# Nanobody substitutions against a beta-barrel assembly-enhancing protease

The target is the beta-barrel assembly-enhancing protease from Actinomycetes, or possibly one domain of it: MSDSTFEAFRRAEALVSNGRPLDALRELRPVLDAEPDLPSVVQLAGRAYLNSAQFRRAEEAFSRLIEMDPSDHYSLFALGKTLQRQGRFSEAITKLRLAVAMSPLPEYQEALGEVSARLALGRGDAQAGN

The starting nanobody, numbered sequentially like the target, is: QWQLVESGGGLVQAGGSLRLSCTASGFTVRDADSGWYRQTAGNEREWVAFIDDDGYTIYADSVKGRFTISRDNAKNTVYLQMNSLKPEDTAVYYCAAVALGPSPRIHWGQGTPVTVSS

Predicted starting complex, target first:
């Protein structure tokens, strides 16, 4: 990675961390052009996509990372969140169970509980009618 | 209350094998995700292997092909078969389980030490 590309990557990291995912994607454009398959770049793009509600692109990014490393617990967690945001709770819970097992971080456990509760409520919502 | 008790650890020469057992009480291993983890002094606990309620398994790259996780639902026990052991496998091994449901929590055993001598 060139020095200018690395500086753009660092700026994009800061922008994602500060809740500015669309600005981060602008900084990431030349980085993605130069390093389209570098795991750190794919992950940061995936985070920016997820945080800007571009769920199909986020899903593609995190799925690629998991294909490269099936034990990438962060990408499993992030894919789970991406699926949850799309209402795909049965698929989300499968990813979140793996993420918790690989690294039982409080954030991962909270996400697993949220999706589990939504699956239970979905059954109850169907019975109640609306 | 959930309890997990590991056994089967000990001293073994490099290239040898050990089988760890993790017996659960207070819940049924069939209804939980289970895993094995290991920890060396001064380091974070490292995930080793996972088995889900359907029997799907996945392993850390460092142990793939050498370790096998399995479950015996009749004995309420999860196993880790460790073959071709290396000195870098020396650690305290912990089993853990996560109940499936809206309030998932990870529950840990007390650990069983494994030492692999060169």
């Amino acid at each position: 990675m060139s020095d200018s590309t690395f500086e753009a990557f660092r700026r994009a990291e800061a922008l994602v961390s500060n809740g500015r995912p669309l600005d981060a994607l602008r900084e990431l454009r030349p980085v993605l052009d130069a390093e389209p398959d570098l795991p750190s770049v794919v992950q940061l793009a995936g985070r920016a996509y997820l945080n800007s509600a571009q769920f199909r692109r986020a899903e593609e990014a995190f799925s690629r990372l998991i294909e490269m490393d099936p034990s990438d617990h962060y990408s499993l967690f992030a894919l789970g969140k991406t699926l949850q945001r799309q209402g795909r709770f049965s698929e989300a819970i499968t990813k979140l169970r793996l993420a918790v097992a690989m690294s039982p971080l409080p954030e991962y456990q909270e996400a697993l509980g949220e999706v589990s509760a939504r699956l239970a409520l979905g059954r109850g919502d169907a019975q109640a009618g609306n | 209350q959930w309890q997990l008790v590991e056994s089967g650890g000990g001293l073994v020469q490099a290239g040898g094998s050990l089988r760890l057992s993790c017996t659960a009480s207070g819940f049924t291993v069939r209804d939980a995700d289970s895993g094995w983890y290991r920890q060396t002094a001064g380091n974070e606990r490292e995930w080793v292997a996972f088995i889900d309620d359907d029997g799907y398994t996945i392993y850390a790259d460092s142990v793939k092909g050498r370790f096998t996780i399995s479950r015996d639902n009749a004995k309420n026990t999860v196993y880790l078969q460790m073959n071709s052991l290396k000195p870098e496998d020396t650690a305290v091994y912990y089993c853990a389980a996560v109940a499936l449901g809206p309030s998932p929590r990870i529950h840990w055993g007390q650990g069983t030490p494994v030492t692999v001598s060169s």

All structures and outcomes here come from comparing computationally predicted interfaces, and none is measured.

1. The first mutant combines D33K and L100I, and predicted affinity decreases sharply. In the starting binder, D33 in CDR1 forms a salt bridge with target R97, while L100 in CDR3 rests against the same arginine. The mutant cannot be placed reliably on the target. Repulsion between lysine and arginine is a plausible cause, though the isoleucine may also contribute.

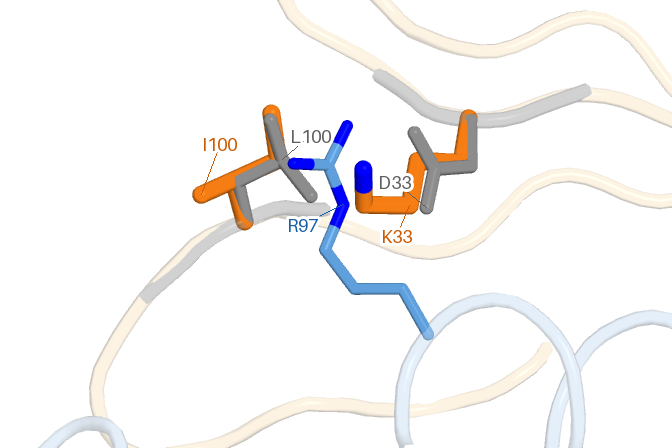
D33K and L100I are overlaid on the earlier pose beside target R97, with old side chains in gray, new ones in orange and target residues in blue. Only one of the repeated predictions is pictured each time, with dashes for its possible hydrogen bonds; some don't hold up in repeat predictions, and the text doesn't count them.

2. I106L, in CDR3, is predicted to diminish binding greatly. The isoleucine sits against P104 in a target loop, and with leucine there is no dependable binding pose. The two side chains are the same size, which suggests that branching matters here.

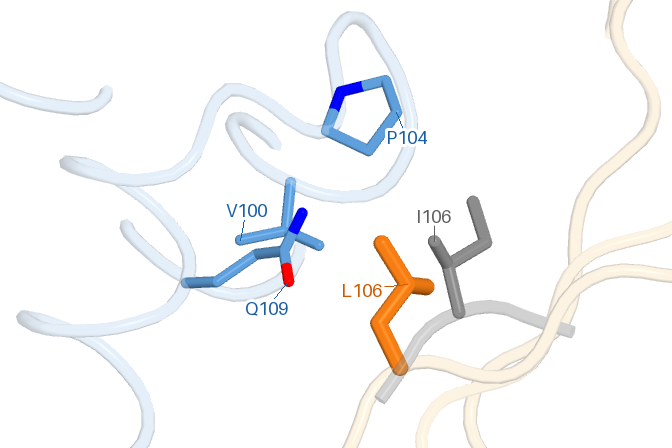
I106L is shown with target V100, P104 and Q109.

3. With D52M and P102L, predicted affinity is essentially unchanged. In CDR2, D52 only grazes target R97, whereas methionine lies against target R97 and L98. Binder F50 meanwhile loses its contact with that leucine, perhaps offsetting the gain. Position 102 in CDR3 touches target A117 either way. The starting nanobody remains the best design so far.

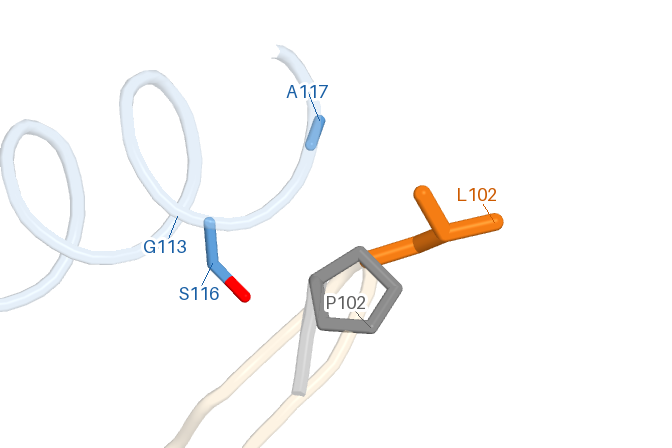
P102L is shown with target G113, S116 and A117.

4. Pairing P102L with R105G makes predicted affinity decrease steeply. Binder R105 in CDR3 only brushes target Q109, yet the mutant has no convincing pose. Since P102L is tolerated in the previous mutant, suspicion falls on the glycine, which may loosen the loop, but it is not tested alone.

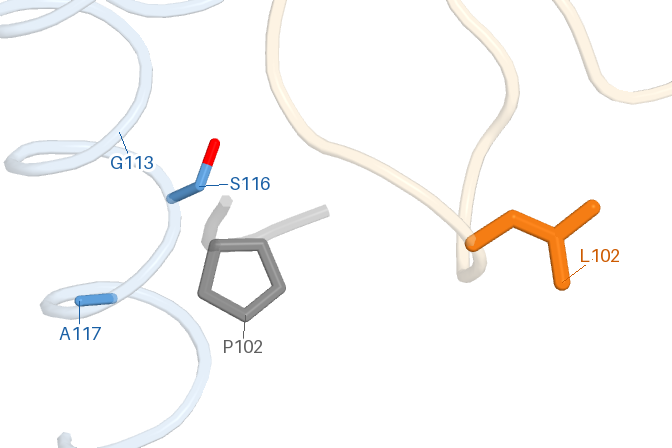
P102L is overlaid on the earlier pose near target G113, S116 and A117.

5. V98L, in CDR3, is predicted to boost binding. The valine touches target V100, while the longer leucine reaches target R97 and L112. Binder L100 also gains a contact with target L112. The extra nonpolar bulk seems to fit this helical surface better, and the mutant becomes the best design so far.

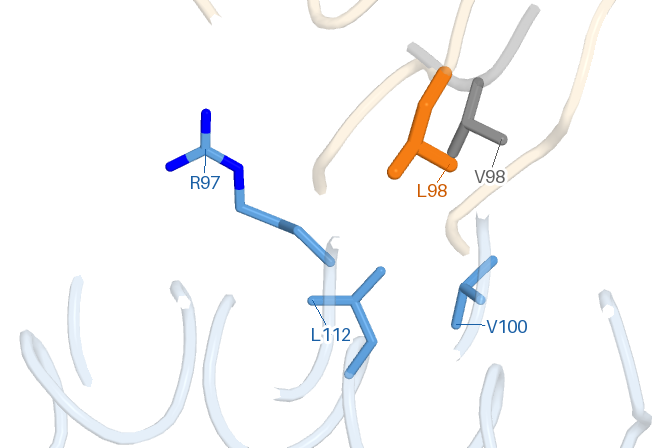
V98L is shown with target R97, V100 and L112.

6. D52L, D53Q and P102L come together, and predicted affinity increases. In the best design so far, both aspartates form salt bridges with target R97. Both bridges go: L52 settles against target L98, and Q53 only skims the arginine. Binder L102 keeps the contact with target A117 and adds target A128. New nonpolar contacts may outweigh the lost charge pairs, but other contacts shift too, and no single substitution can be credited. All three are carried forward.

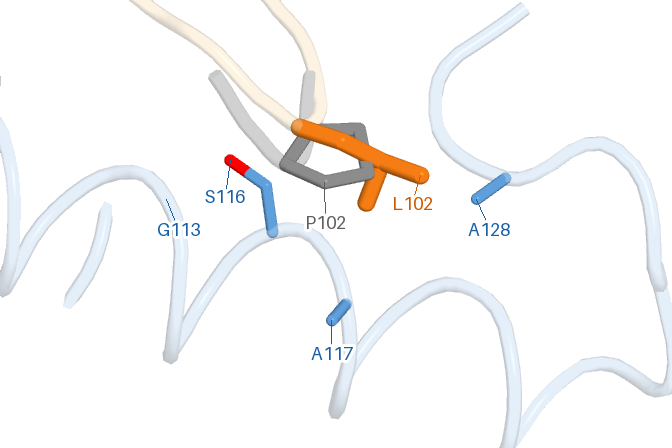
P102L is shown with target G113, S116, A117 and A128.

7. Adding L52M and A99R is predicted to boost binding. The flexible methionine holds on to target L98 and also reaches target R97. Position 99 in CDR3 has no lasting target contact before or after. Elsewhere, the backbone of binder P104 gains a hydrogen bond to target Q109. Methionine offers the more direct explanation, although arginine could influence the loop's shape. Both substitutions are kept.

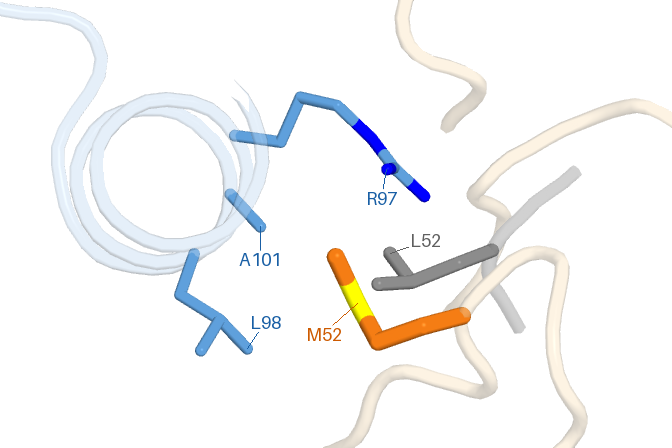
L52M is shown with target R97, L98 and A101.

8. With Q53D and G101Q, predicted affinity decreases by a wide margin. Aspartate restores a salt bridge to target R97, but glutamine in CDR3 loses the glycine's light touch on target G113 and S116. Binder L102 also lets go of target A117, and binder L98 of target V100. The loop may need glycine's small size or flexibility, though the two effects cannot be separated.

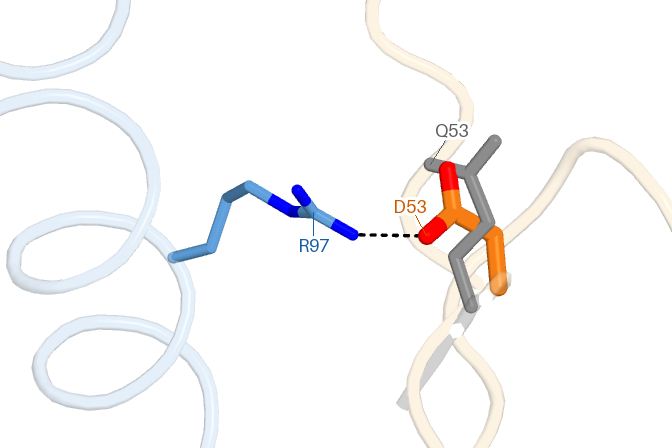
Q53D is shown with target R97.

9. F50D, in CDR2, is predicted to diminish binding severely. The phenylalanine leans on target A101, and with aspartate the complex has no trustworthy pose. Burying a charge against this nonpolar stretch of helix is probably costly.

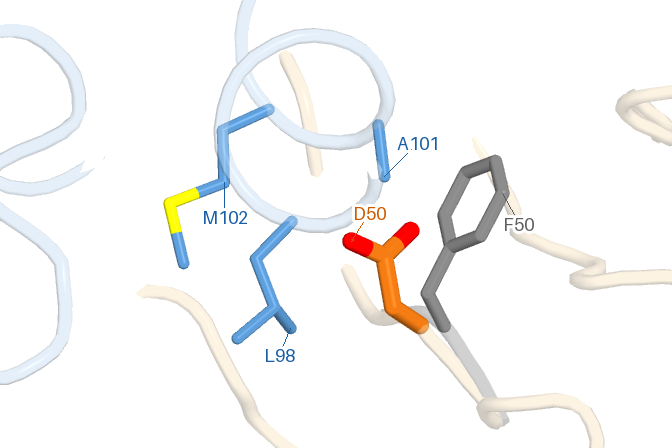
F50D is overlaid on the earlier pose near target L98, A101 and M102.

10. F50I changes the same position, and predicted affinity increases. Where the ring meets only target A101, isoleucine engages target L98, A101 and M102. Binder I58 trades target L98 for target P70 and S71, and binder D61 no longer sits close to the like charge of target D69. A compact, branched side chain appears to suit this patch, and the mutant is now the best design so far.

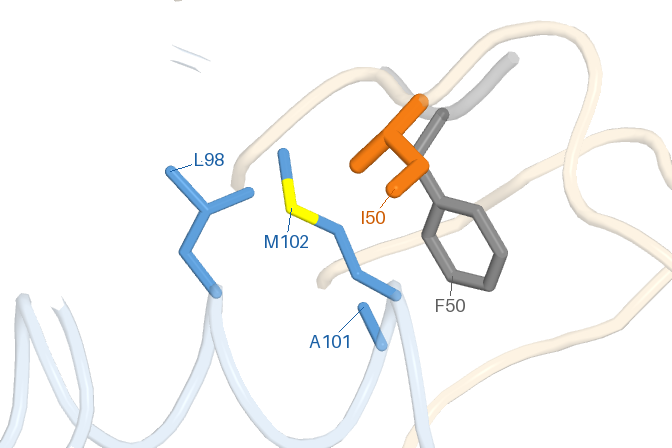
F50I is shown with target L98, A101 and M102.

11. I106V is predicted to diminish binding. Valine is one carbon shorter and only grazes target P104, which isoleucine contacts properly. The backbone hydrogen bond to target Q109 also disappears. Taken with I106L, this suggests that the position needs both the length and the branching of isoleucine.

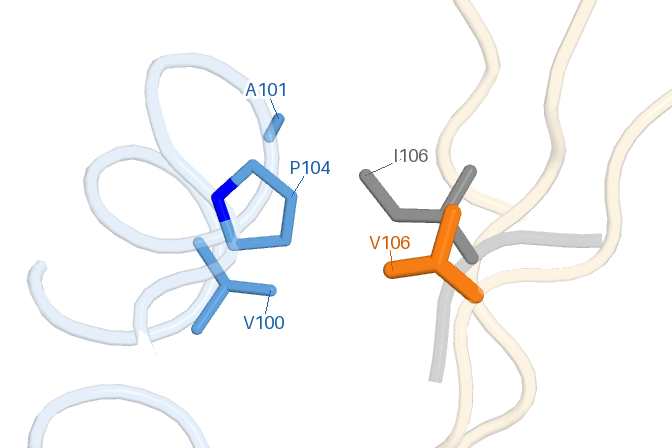
I106V is shown with target V100, A101 and P104.

12. For the combination of D33E, I58F and L100Y, predicted affinity decreases sharply. Glutamate preserves the salt bridge with target R97. In CDR2, F58 keeps target M102 but leaves target P70 and S71 for target L98. Binder Y100 retains target R97 and loses target L112, and the hydrogen bond to target Q109 goes too. The aromatic rings may fit poorly, but any of the three substitutions could be responsible.

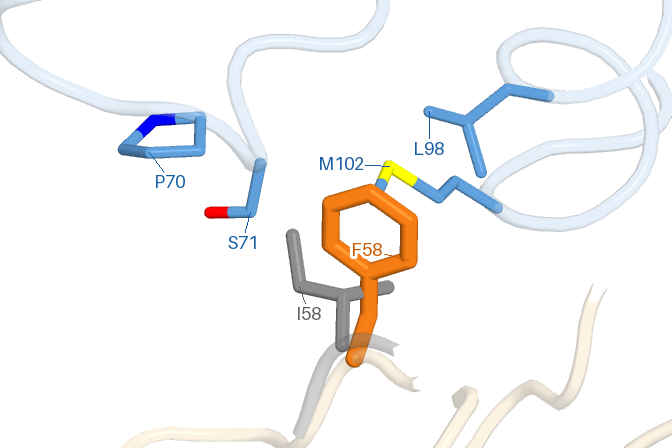
I58F is shown with target P70, S71, L98 and M102.

13. M52N with L102G is predicted to diminish binding greatly. The binder shifts on the target, and position 52 leaves target R97 and L98. The asparagine instead hydrogen-bonds to the backbone of target Q109 and touches target L112. Glycine loses the leucine's contact with target A117. Removing two nonpolar anchors at once probably destabilizes the earlier arrangement.

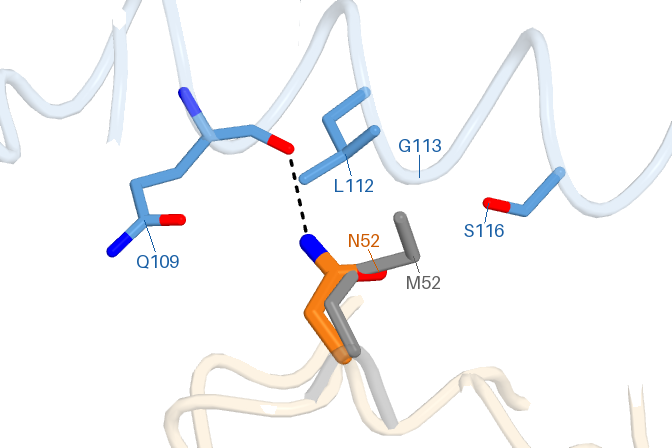
M52N is shown with target Q109, L112, G113 and S116, with the old binder overlaid on the new pose.

14. R30S, in CDR1, leaves predicted affinity about level. Neither arginine nor serine makes a persistent contact with the target, which probably explains why losing the charge matters so little. The substitution is not kept.

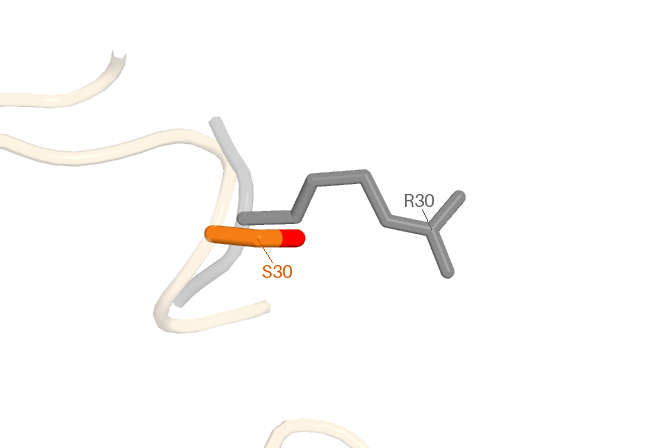
R30S is shown with no target residue near enough to draw.

15. With I50W, predicted affinity decreases. Tryptophan keeps target A101 but loses target L98 and M102, and binder D61 again approaches the negative charge of target D69. The pattern resembles that of phenylalanine, suggesting that a flat ring fits here less well than isoleucine.

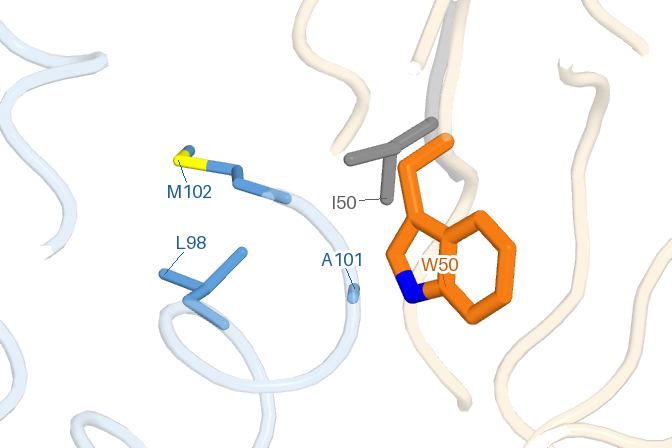
I50W is shown with target L98, A101 and M102.

The best design overall is mutant 10, which carries F50I, D52M, D53Q, V98L, A99R and P102L and is predicted to bind far better than the starting nanobody: QWQLVESGGGLVQAGGSLRLSCTASGFTVRDADSGWYRQTAGNEREWVAIIMQDGYTIYADSVKGRFTISRDNAKNTVYLQMNSLKPEDTAVYYCAALRLGLSPRIHWGQGTPVTVSS

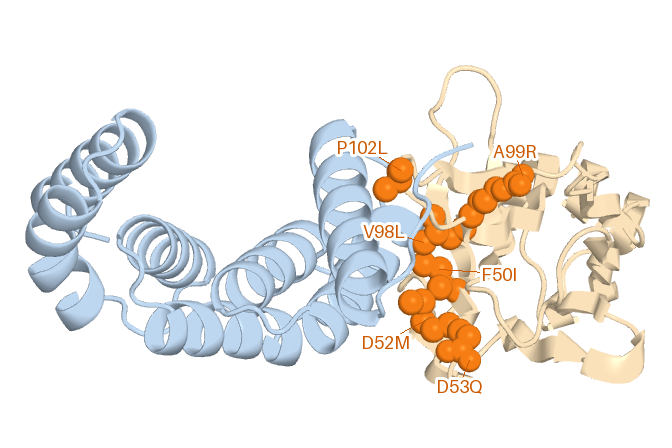
The final complex is shown with the target in pale blue, the binder in pale orange and the side chains that differ from the start as orange spheres.

Against this target, the predictions favor nonaromatic, nonpolar side chains arranged around one salt bridge. Binder D33 supplies that bridge to target R97, while binder M52, L98 and L100 surround the same arginine. Further acids at binder positions 52 and 53 appear dispensable. Isoleucine at position 50 covers target L98, A101 and M102, and isoleucine at 58 reaches target P70 and S71. The unvaried framework residues also take part: W47 touches target S71 and M102, and Y37 hydrogen-bonds to the backbone of target A101.

In CDR3, the predictions favor leucines at 98 and 100 against target L112, and isoleucine at 106 against target P104. Leucine or proline at 102 can meet target A117, and binder P104 provides a backbone hydrogen bond to target Q109.

The predictions disfavor aspartate or an aromatic ring at binder position 50, and leucine or valine at 106. Combined mutants give less certain warnings against lysine at 33, aromatic rings at 58 and 100, asparagine at 52, glutamine at 101, and glycine at 102 or 105.